# Substitutions in a nanobody against a Eubacteriales helix-turn-helix protein

The target is a helix-turn-helix protein from Eubacteriales, or possibly one domain of it.

Target sequence: MPVFRVPKRNNYTVMSNVHLRDPNLSLKAKGLLSYMLSNPDDWDYSIRGLASQNRDGLDSVRTGLKELEAHHYLKREKVRDAQGHIIDYDYQIFEQPFS

Starting nanobody, numbered sequentially along the chain: EVQLVESGGGVVQPGRSLRLSCAASGFELEYYMMHWVRQAPGKGLEWIGNIDFLDVTNYNPSLKSLVTISRDDSTNTLYLQMNSLRAEDTAIYYCAKNRGSRLGPGGGDYFGYWGKGTLVTVSS

Computed backbone of the complex, before any changes:
Amino acid sequence: MPVFRVPKRNNYTVMSNVHLRDPNLSLKAKGLLSYMLSNPDDWDYSIRGLASQNRDGLDSVRTGLKELEAHHYLKREKVRDAQGHIIDYDYQIFEQPFS
Amino acid sequence: EVQLVESGGGVVQPGRSLRLSCAASGFELEYYMMHWVRQAPGKGLEWIGNIDFLDVTNYNPSLKSLVTISRDDSTNTLYLQMNSLRAEDTAIYYCAKNRGSRLGPGGGDYFGYWGKGTLVTVSS
């Protein structure tokens, strides 16, 4: 039952093959999701960090994230102020498509 | 240094349209959620809407049919298109940047940086 809580600095990640074998995802989307899943569970993702830590530009990261959202590997949750205005989004990633 | 400079304000007649600009420097605005906010004379701040790094927009329901937010990443400029202007749209218009660009719970601090504003006066 041991889970891998090892930081990515230990040179490997154990991950589900679901997204890797999904014929509806591009290699970009598979790569982006794999990279994000290789981080610790409590690691904060920044869009600038995703773009700057890889050879991909911001447009490439955006395209990958939009594809993951369309195929239910990324879920967007609204953050509202006291007046109900959407002032931010919380994003969740999944190892397999949510329903 | 983060700077936001609004422009395009002025005197316009009711029923007309106007596009405001917000030039950003010191950061790439495309990485952040950006907001438009206004303050009418003697009133508090009113949130107009925003645009995030995925081009998803949200609007104050009372203004939704009258405004459109967009950005041009090549010029690092945020826009507010206002249509069918009314006298109550007279205000100082500000653009604002959330402090951080984050994925996951507990996003960044909201409205961390502001411009000086641009005055729009709607009068006949």

Every gain, loss or lack of change described here is a computational estimate, and the structures too are predicted rather than measured.

1. The first variant is Tyr31Glu/Asn58Trp. In the binder's CDR1, Tyr31 rests against target Ile47, Arg48 and Leu58, while Asn58 in CDR2 touches target Ile86 and hydrogen-bonds to target Tyr89. The modelled interaction gets weaker, and the starting sequence remains the working design. No reliable pose emerges. A charge beside hydrophobic residues could be costly, as could a lost hydrogen bond, but the two effects cannot be separated.

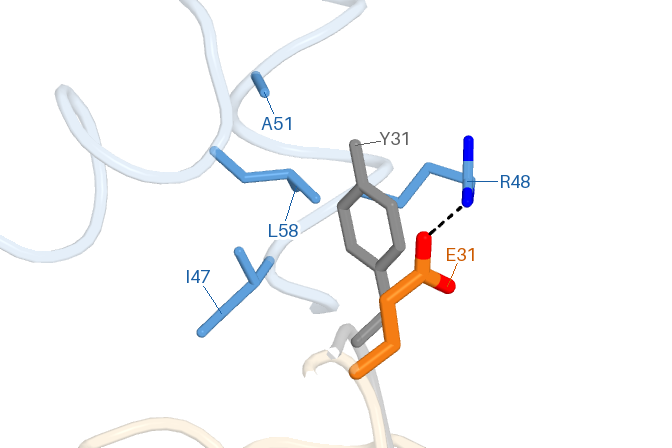
Tyr31Glu, with the old side chain in gray, the new one in orange, and target Ile47, Arg48, Ala51 and Leu58 in blue. Here and below, any dashes link polar atoms that lie close in one sampled model; the text counts only contacts that most of the models share.

2. Leu54Met/Gly107Tyr changes a CDR2 leucine lying against target Arg62, Lys66 and Tyr91, and a CDR3 glycine that only grazes target Asp88 and Asp90. The pair is computed to be favorable and enters the working design. Met54 contacts Leu65 and Lys66 on a target helix, and Tyr107 lies against target Asp81 and hydrogen-bonds to it. Binder Phe53 also reaches target Leu65 and binder Asn98 hydrogen-bonds to target Asp88, although binder Met33 and Leu103 lose some packing. Either the flexible methionine or the added tyrosine could account for the gain.

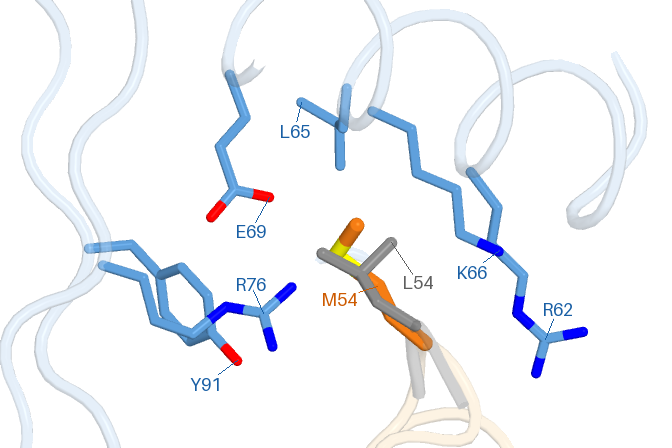
Leu54Met beside target Arg62, Leu65, Lys66, Glu69, Arg76 and Tyr91.

3. Asn50Thr replaces a CDR2 residue that hydrogen-bonds to the backbone of target Ile86. The modelled interaction gets much weaker, so Asn50 stays. The complex cannot be placed with confidence. Threonine is polar too, but it is probably too short to make the same bond.

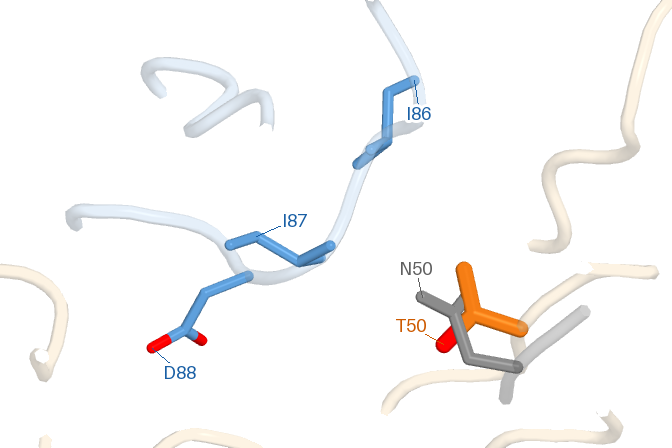
Asn50Thr with target Ile86, Ile87 and Asp88.

4. Asp52Tyr removes a CDR2 carboxylate that forms a salt bridge with target Arg76 and a hydrogen bond with target Tyr91. This is computed to be highly unfavorable and is dropped. There is no dependable pose, but a neutral ring cannot replace the charge pair and may crowd the site.

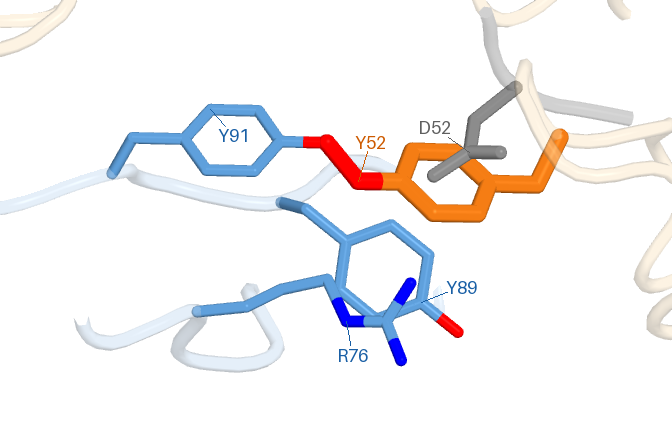
Asp52Tyr near target Arg76, Tyr89 and Tyr91.

5. Next comes Glu30Ile/Asn58Ala. Binder Glu30 touches target Leu58 and has a backbone hydrogen bond to target Arg62, while binder Asn58 engages target Ile86 and Tyr89. The modelled interaction becomes far weaker, and neither substitution is kept. With the binding mode uncertain, the loss of either polar side chain is a plausible cause.

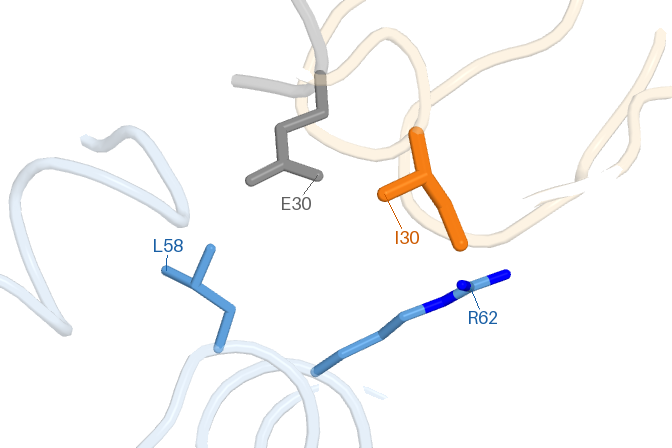
Glu30Ile alongside target Leu58 and Arg62.

6. Tyr31Trp enlarges the binder ring that sits against target Ile47, Arg48 and Leu58. The computed effect is neutral, and the working design retains tyrosine. Tryptophan keeps those contacts and adds target Ala51, which suggests that covering more of this patch is of little value in itself.

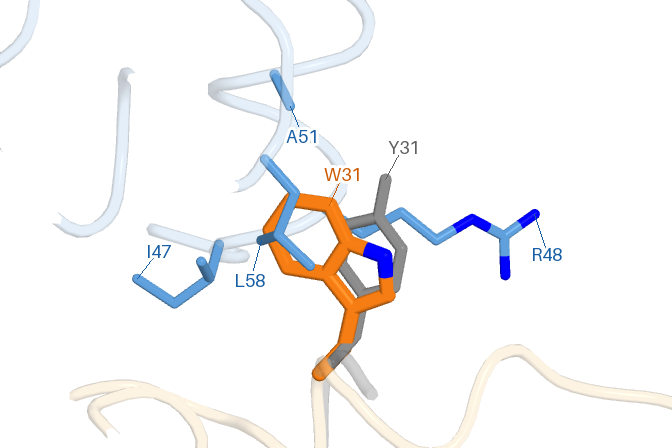
Tyr31Trp with target Ile47, Arg48, Ala51 and Leu58.

7. Asn58Arg alters just the binder amide that touches target Ile86 and hydrogen-bonds to target Tyr89. It is computed to be strongly unfavorable, and asparagine is retained. No convincing pose is found. A long cation may fit poorly where a compact amide bonded, particularly with target Arg76 nearby. Losing Asn58 may therefore also have contributed in variants 1 and 5.

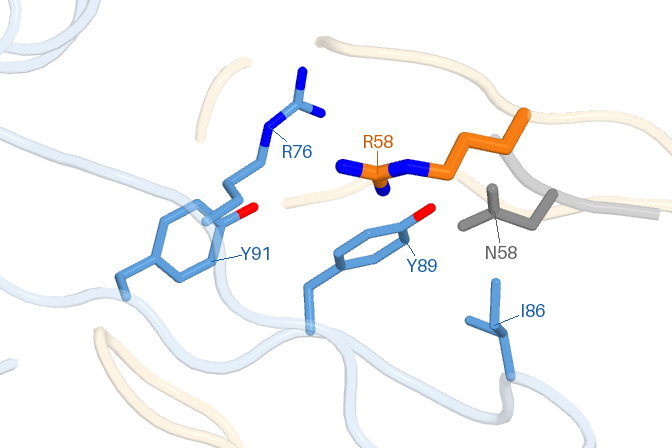
Asn58Arg among target Arg76, Ile86, Tyr89 and Tyr91.

8. In CDR3, Arg102His replaces a residue that leans on target Val79 and forms a salt bridge with target Asp90. The modelled interaction is about unchanged, so arginine stays. Histidine merely brushes target Tyr91, implying that the salt bridge brings little net benefit, as often happens when water competes for the charges.

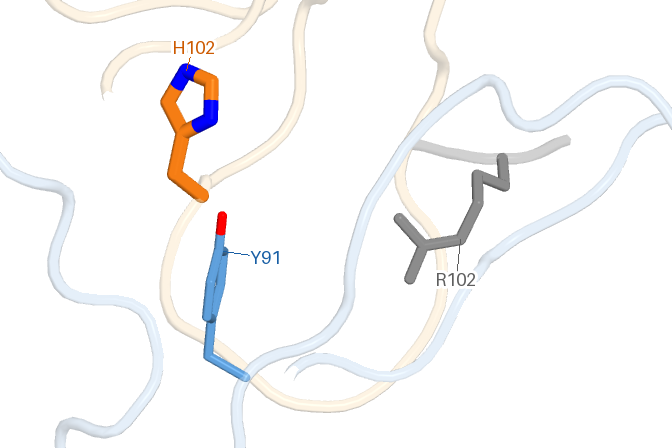
Arg102His near target Tyr91, with the old binder laid onto the new pose.

9. His35Met/Met54Lys affects two packing sites: binder His35 against target Ile87, and binder Met54 against target Leu65 and Lys66. Together they make the modelled interaction much weaker, and both are discarded. The pose is unreliable. Lysine could be repelled by target Arg62, Lys66 and Arg76, though losing the histidine could matter as much.

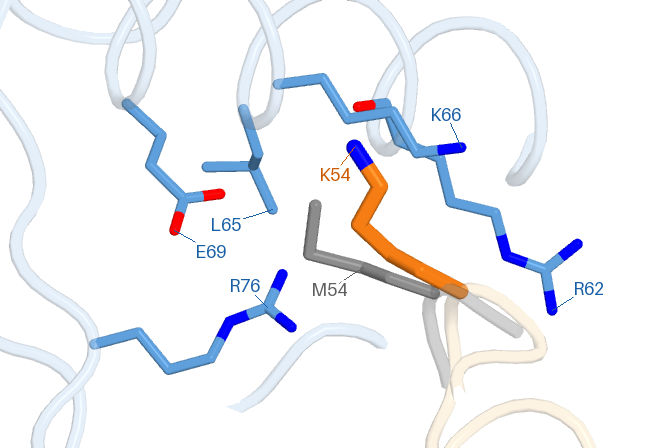
Met54Lys with target Arg62, Leu65, Lys66, Glu69 and Arg76, the variant laid onto the earlier design's pose.

10. Asp52Ile puts a branched hydrophobic residue in place of the binder's partner for target Arg76 and Tyr91. The substitution is computed to be very unfavorable and is not adopted. As with tyrosine, the complex has no well-defined arrangement. Such different shapes faring alike points to the missing carboxylate as the likely cause.

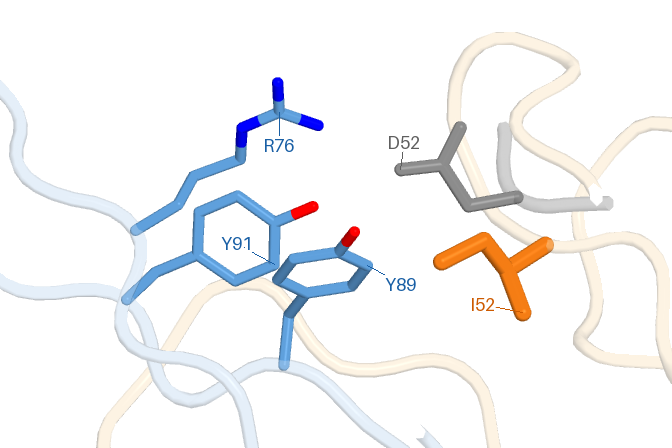
Asp52Ile beside target Arg76, Tyr89 and Tyr91.

11. Val56Asp introduces a charge where the CDR2 valine contacts target Tyr89. There is essentially no change in the modelled interaction, and valine remains. Asp56 forms a salt bridge with target Arg76, and binder Asp52 now touches target Tyr89. The new ion pair may only just repay the cost of desolvating another carboxylate near Asp52.

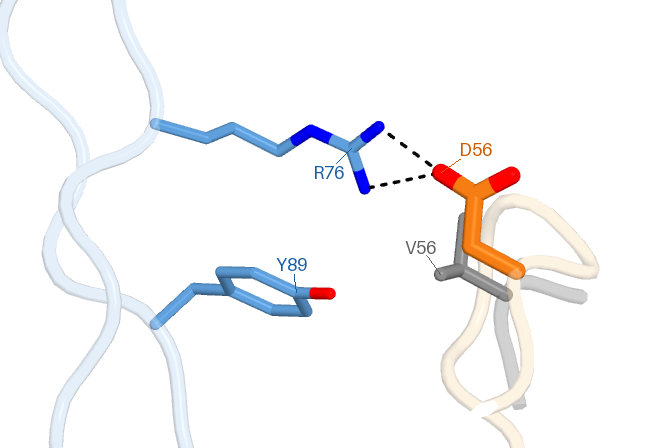
Val56Asp with target Arg76 and Tyr89.

12. Tyr110His shrinks a CDR3 ring that rests on target Ile87 and Asp88. This is computed to be neutral and is not carried forward. His110 makes no persistent target contact, but binder Asn98 gains a hydrogen bond to the backbone of target Ile87. Either that compensates, or the tyrosine's packing contributes little.

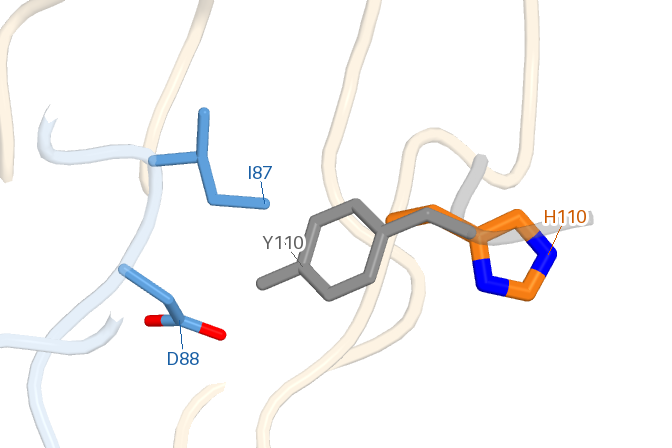
Tyr110His next to target Ile87 and Asp88.

13. Glu28Asp shortens the CDR1 side chain that forms a salt bridge with target Arg48. The modelled interaction holds about level, leaving Glu28 in place. Asp28 has no steady hold on the target, and binder Asn98 loses its bond to target Asp88. However, binder Tyr32 now hydrogen-bonds to target Arg48, which may offset these losses.

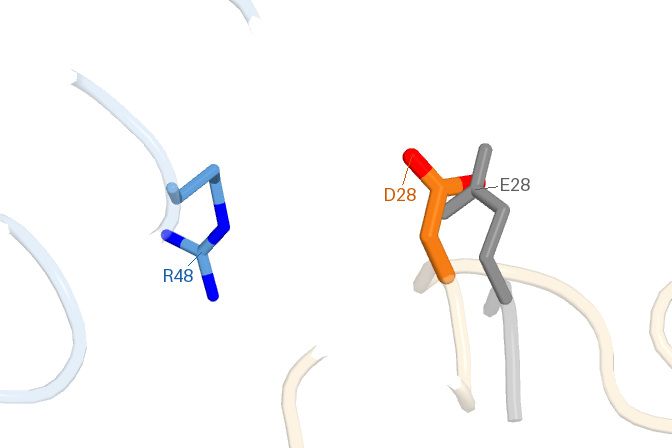
Glu28Asp and target Arg48.

14. In Tyr32Lys/Asn50Arg, the binder tyrosine being replaced has only a glancing contact with target Arg48, and the asparagine bonds to the backbone of target Ile86. The variant is computed to be highly unfavorable and is set aside. It yields no trustworthy pose. Given variant 3, losing Asn50 may be enough, though a lysine near target Arg48 could add repulsion.

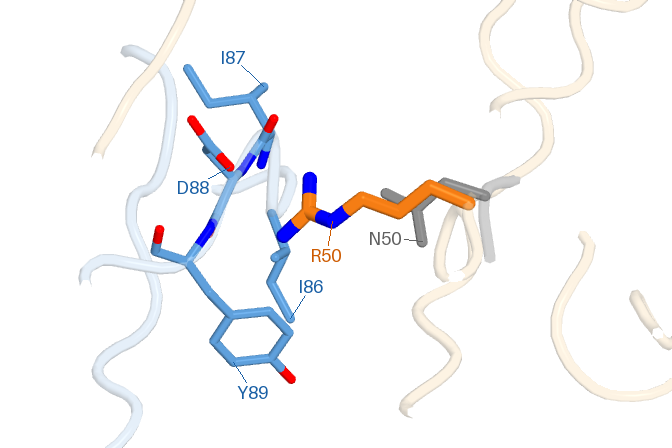
Asn50Arg with target Ile86, Ile87, Asp88 and Tyr89.

15. Tyr31Val trades the binder ring on target Ile47, Arg48 and Leu58 for a small aliphatic side chain. The modelled interaction gets stronger, and Val31 joins the working design. Valine keeps target Ile47 and Leu58 but lets go of Arg48. Binder Glu30 exchanges its backbone hydrogen bond to target Arg62 for a salt bridge, while coming close to the like charge of target Asp59. Binder Met33 regains target Ile87, whereas binder Phe53 and Asn98 lose target Tyr91 and Asp88, respectively. Since tryptophan brings no gain, a compact hydrophobic group may supply the useful packing while letting the loop settle better.

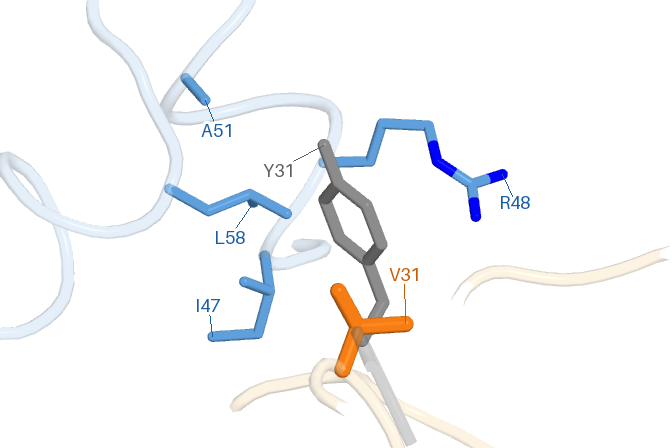
Tyr31Val beside target Ile47, Arg48, Ala51 and Leu58.

16. Val56Thr swaps a methyl for a hydroxyl on a binder side chain that now touches target Arg76 and Tyr89. The substitution is computed to be favorable and is carried forward. Thr56 hydrogen-bonds to target Arg76, which binder Met54 also reaches. Binder Asp52 and Met54 give up contacts with target Tyr91, and binder Asp73 is no longer close to the like charge of target Asp59. Threonine may engage the arginine at a lower desolvation cost than aspartate, although that substitution was made in an earlier working design.

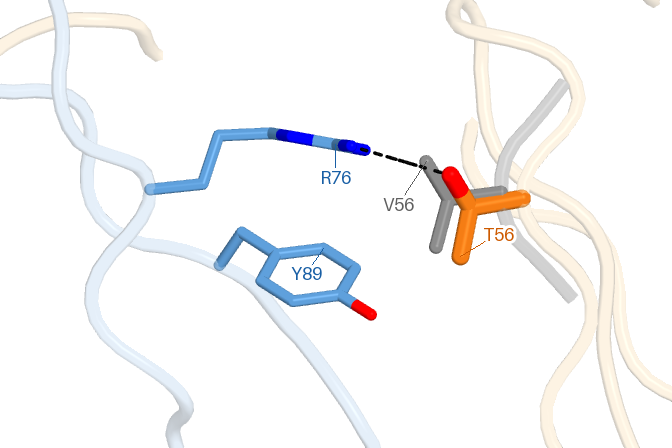
Val56Thr near target Arg76 and Tyr89.

17. Tyr107Met replaces a CDR3 ring that by now only skims target Ile87. The modelled interaction stays much the same, and tyrosine is kept. Methionine makes just a marginal contact with target Asp81, so this position seems to contribute little in the present pose.

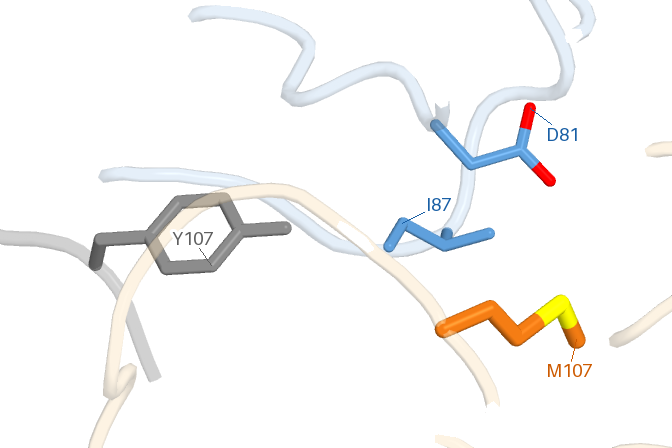
Tyr107Met with target Asp81 and Ile87, the old binder laid onto the new pose.

18. Asn50Ile/Gly106Arg changes the binder's hydrogen-bond partner for the backbone of target Ile86, along with a CDR3 glycine that scarcely meets target Asp90. The modelled interaction gets far weaker, and the working design stands. Ile50 lies against target Ile86 and Ile87, binder Met54 picks up target Tyr91, and Arg106 finds no lasting partner. The substitutions are not separated, but the result fits the idea that packing cannot replace the Asn50 hydrogen bond.

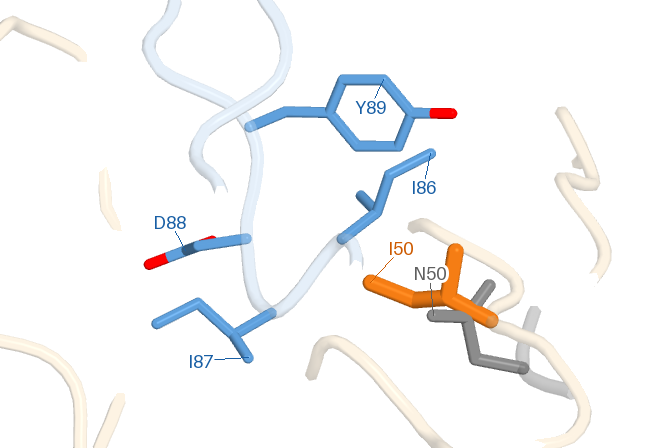
Asn50Ile alongside target Ile86, Ile87, Asp88 and Tyr89.

The best design overall carries Tyr31Val/Leu54Met/Val56Thr/Gly107Tyr. Its modelled interaction is much stronger than that of the starting nanobody, and its interface is predicted with confidence.

Final sequence: EVQLVESGGGVVQPGRSLRLSCAASGFELEVYMMHWVRQAPGKGLEWIGNIDFMDTTNYNPSLKSLVTISRDDSTNTLYLQMNSLRAEDTAIYYCAKNRGSRLGPGYGDYFGYWGKGTLVTVSS

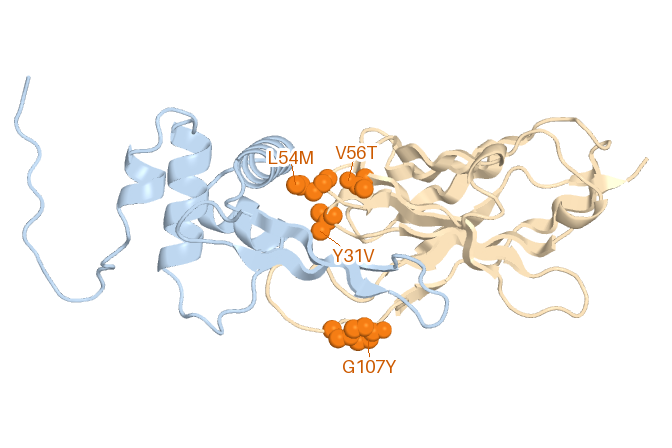
The final complex, with the target in pale blue, the binder in pale orange and the side chains that differ from the start as orange spheres.

The predictions favor a binder whose CDR2 presents short polar side chains to the target's strands and the adjoining loop. Binder Asn50 bonds to the backbone of target Ile86, binder Asn58 to target Tyr89, and binder Asp52 and Thr56 to target Arg76. Against the target's helices they favor hydrophobic packing: a compact binder Val31 on target Ile47 and Leu58, with binder Phe53 and Met54 reaching target Leu65. Phe53 is never varied, however, and Met54 shares its gain with Tyr107. Nearby, the binder's acidic Glu30 complements target Arg62.

Binder positions 28, 102, 107 and 110 tolerate the substitutions tried, and neither a larger ring at 31 nor an extra salt bridge at 56 brings a computed gain. The predictions argue most clearly against replacing binder Asn50, Asp52 or Asn58 and, more tentatively, against placing positive charge beside target Arg48, Arg62, Lys66 and Arg76.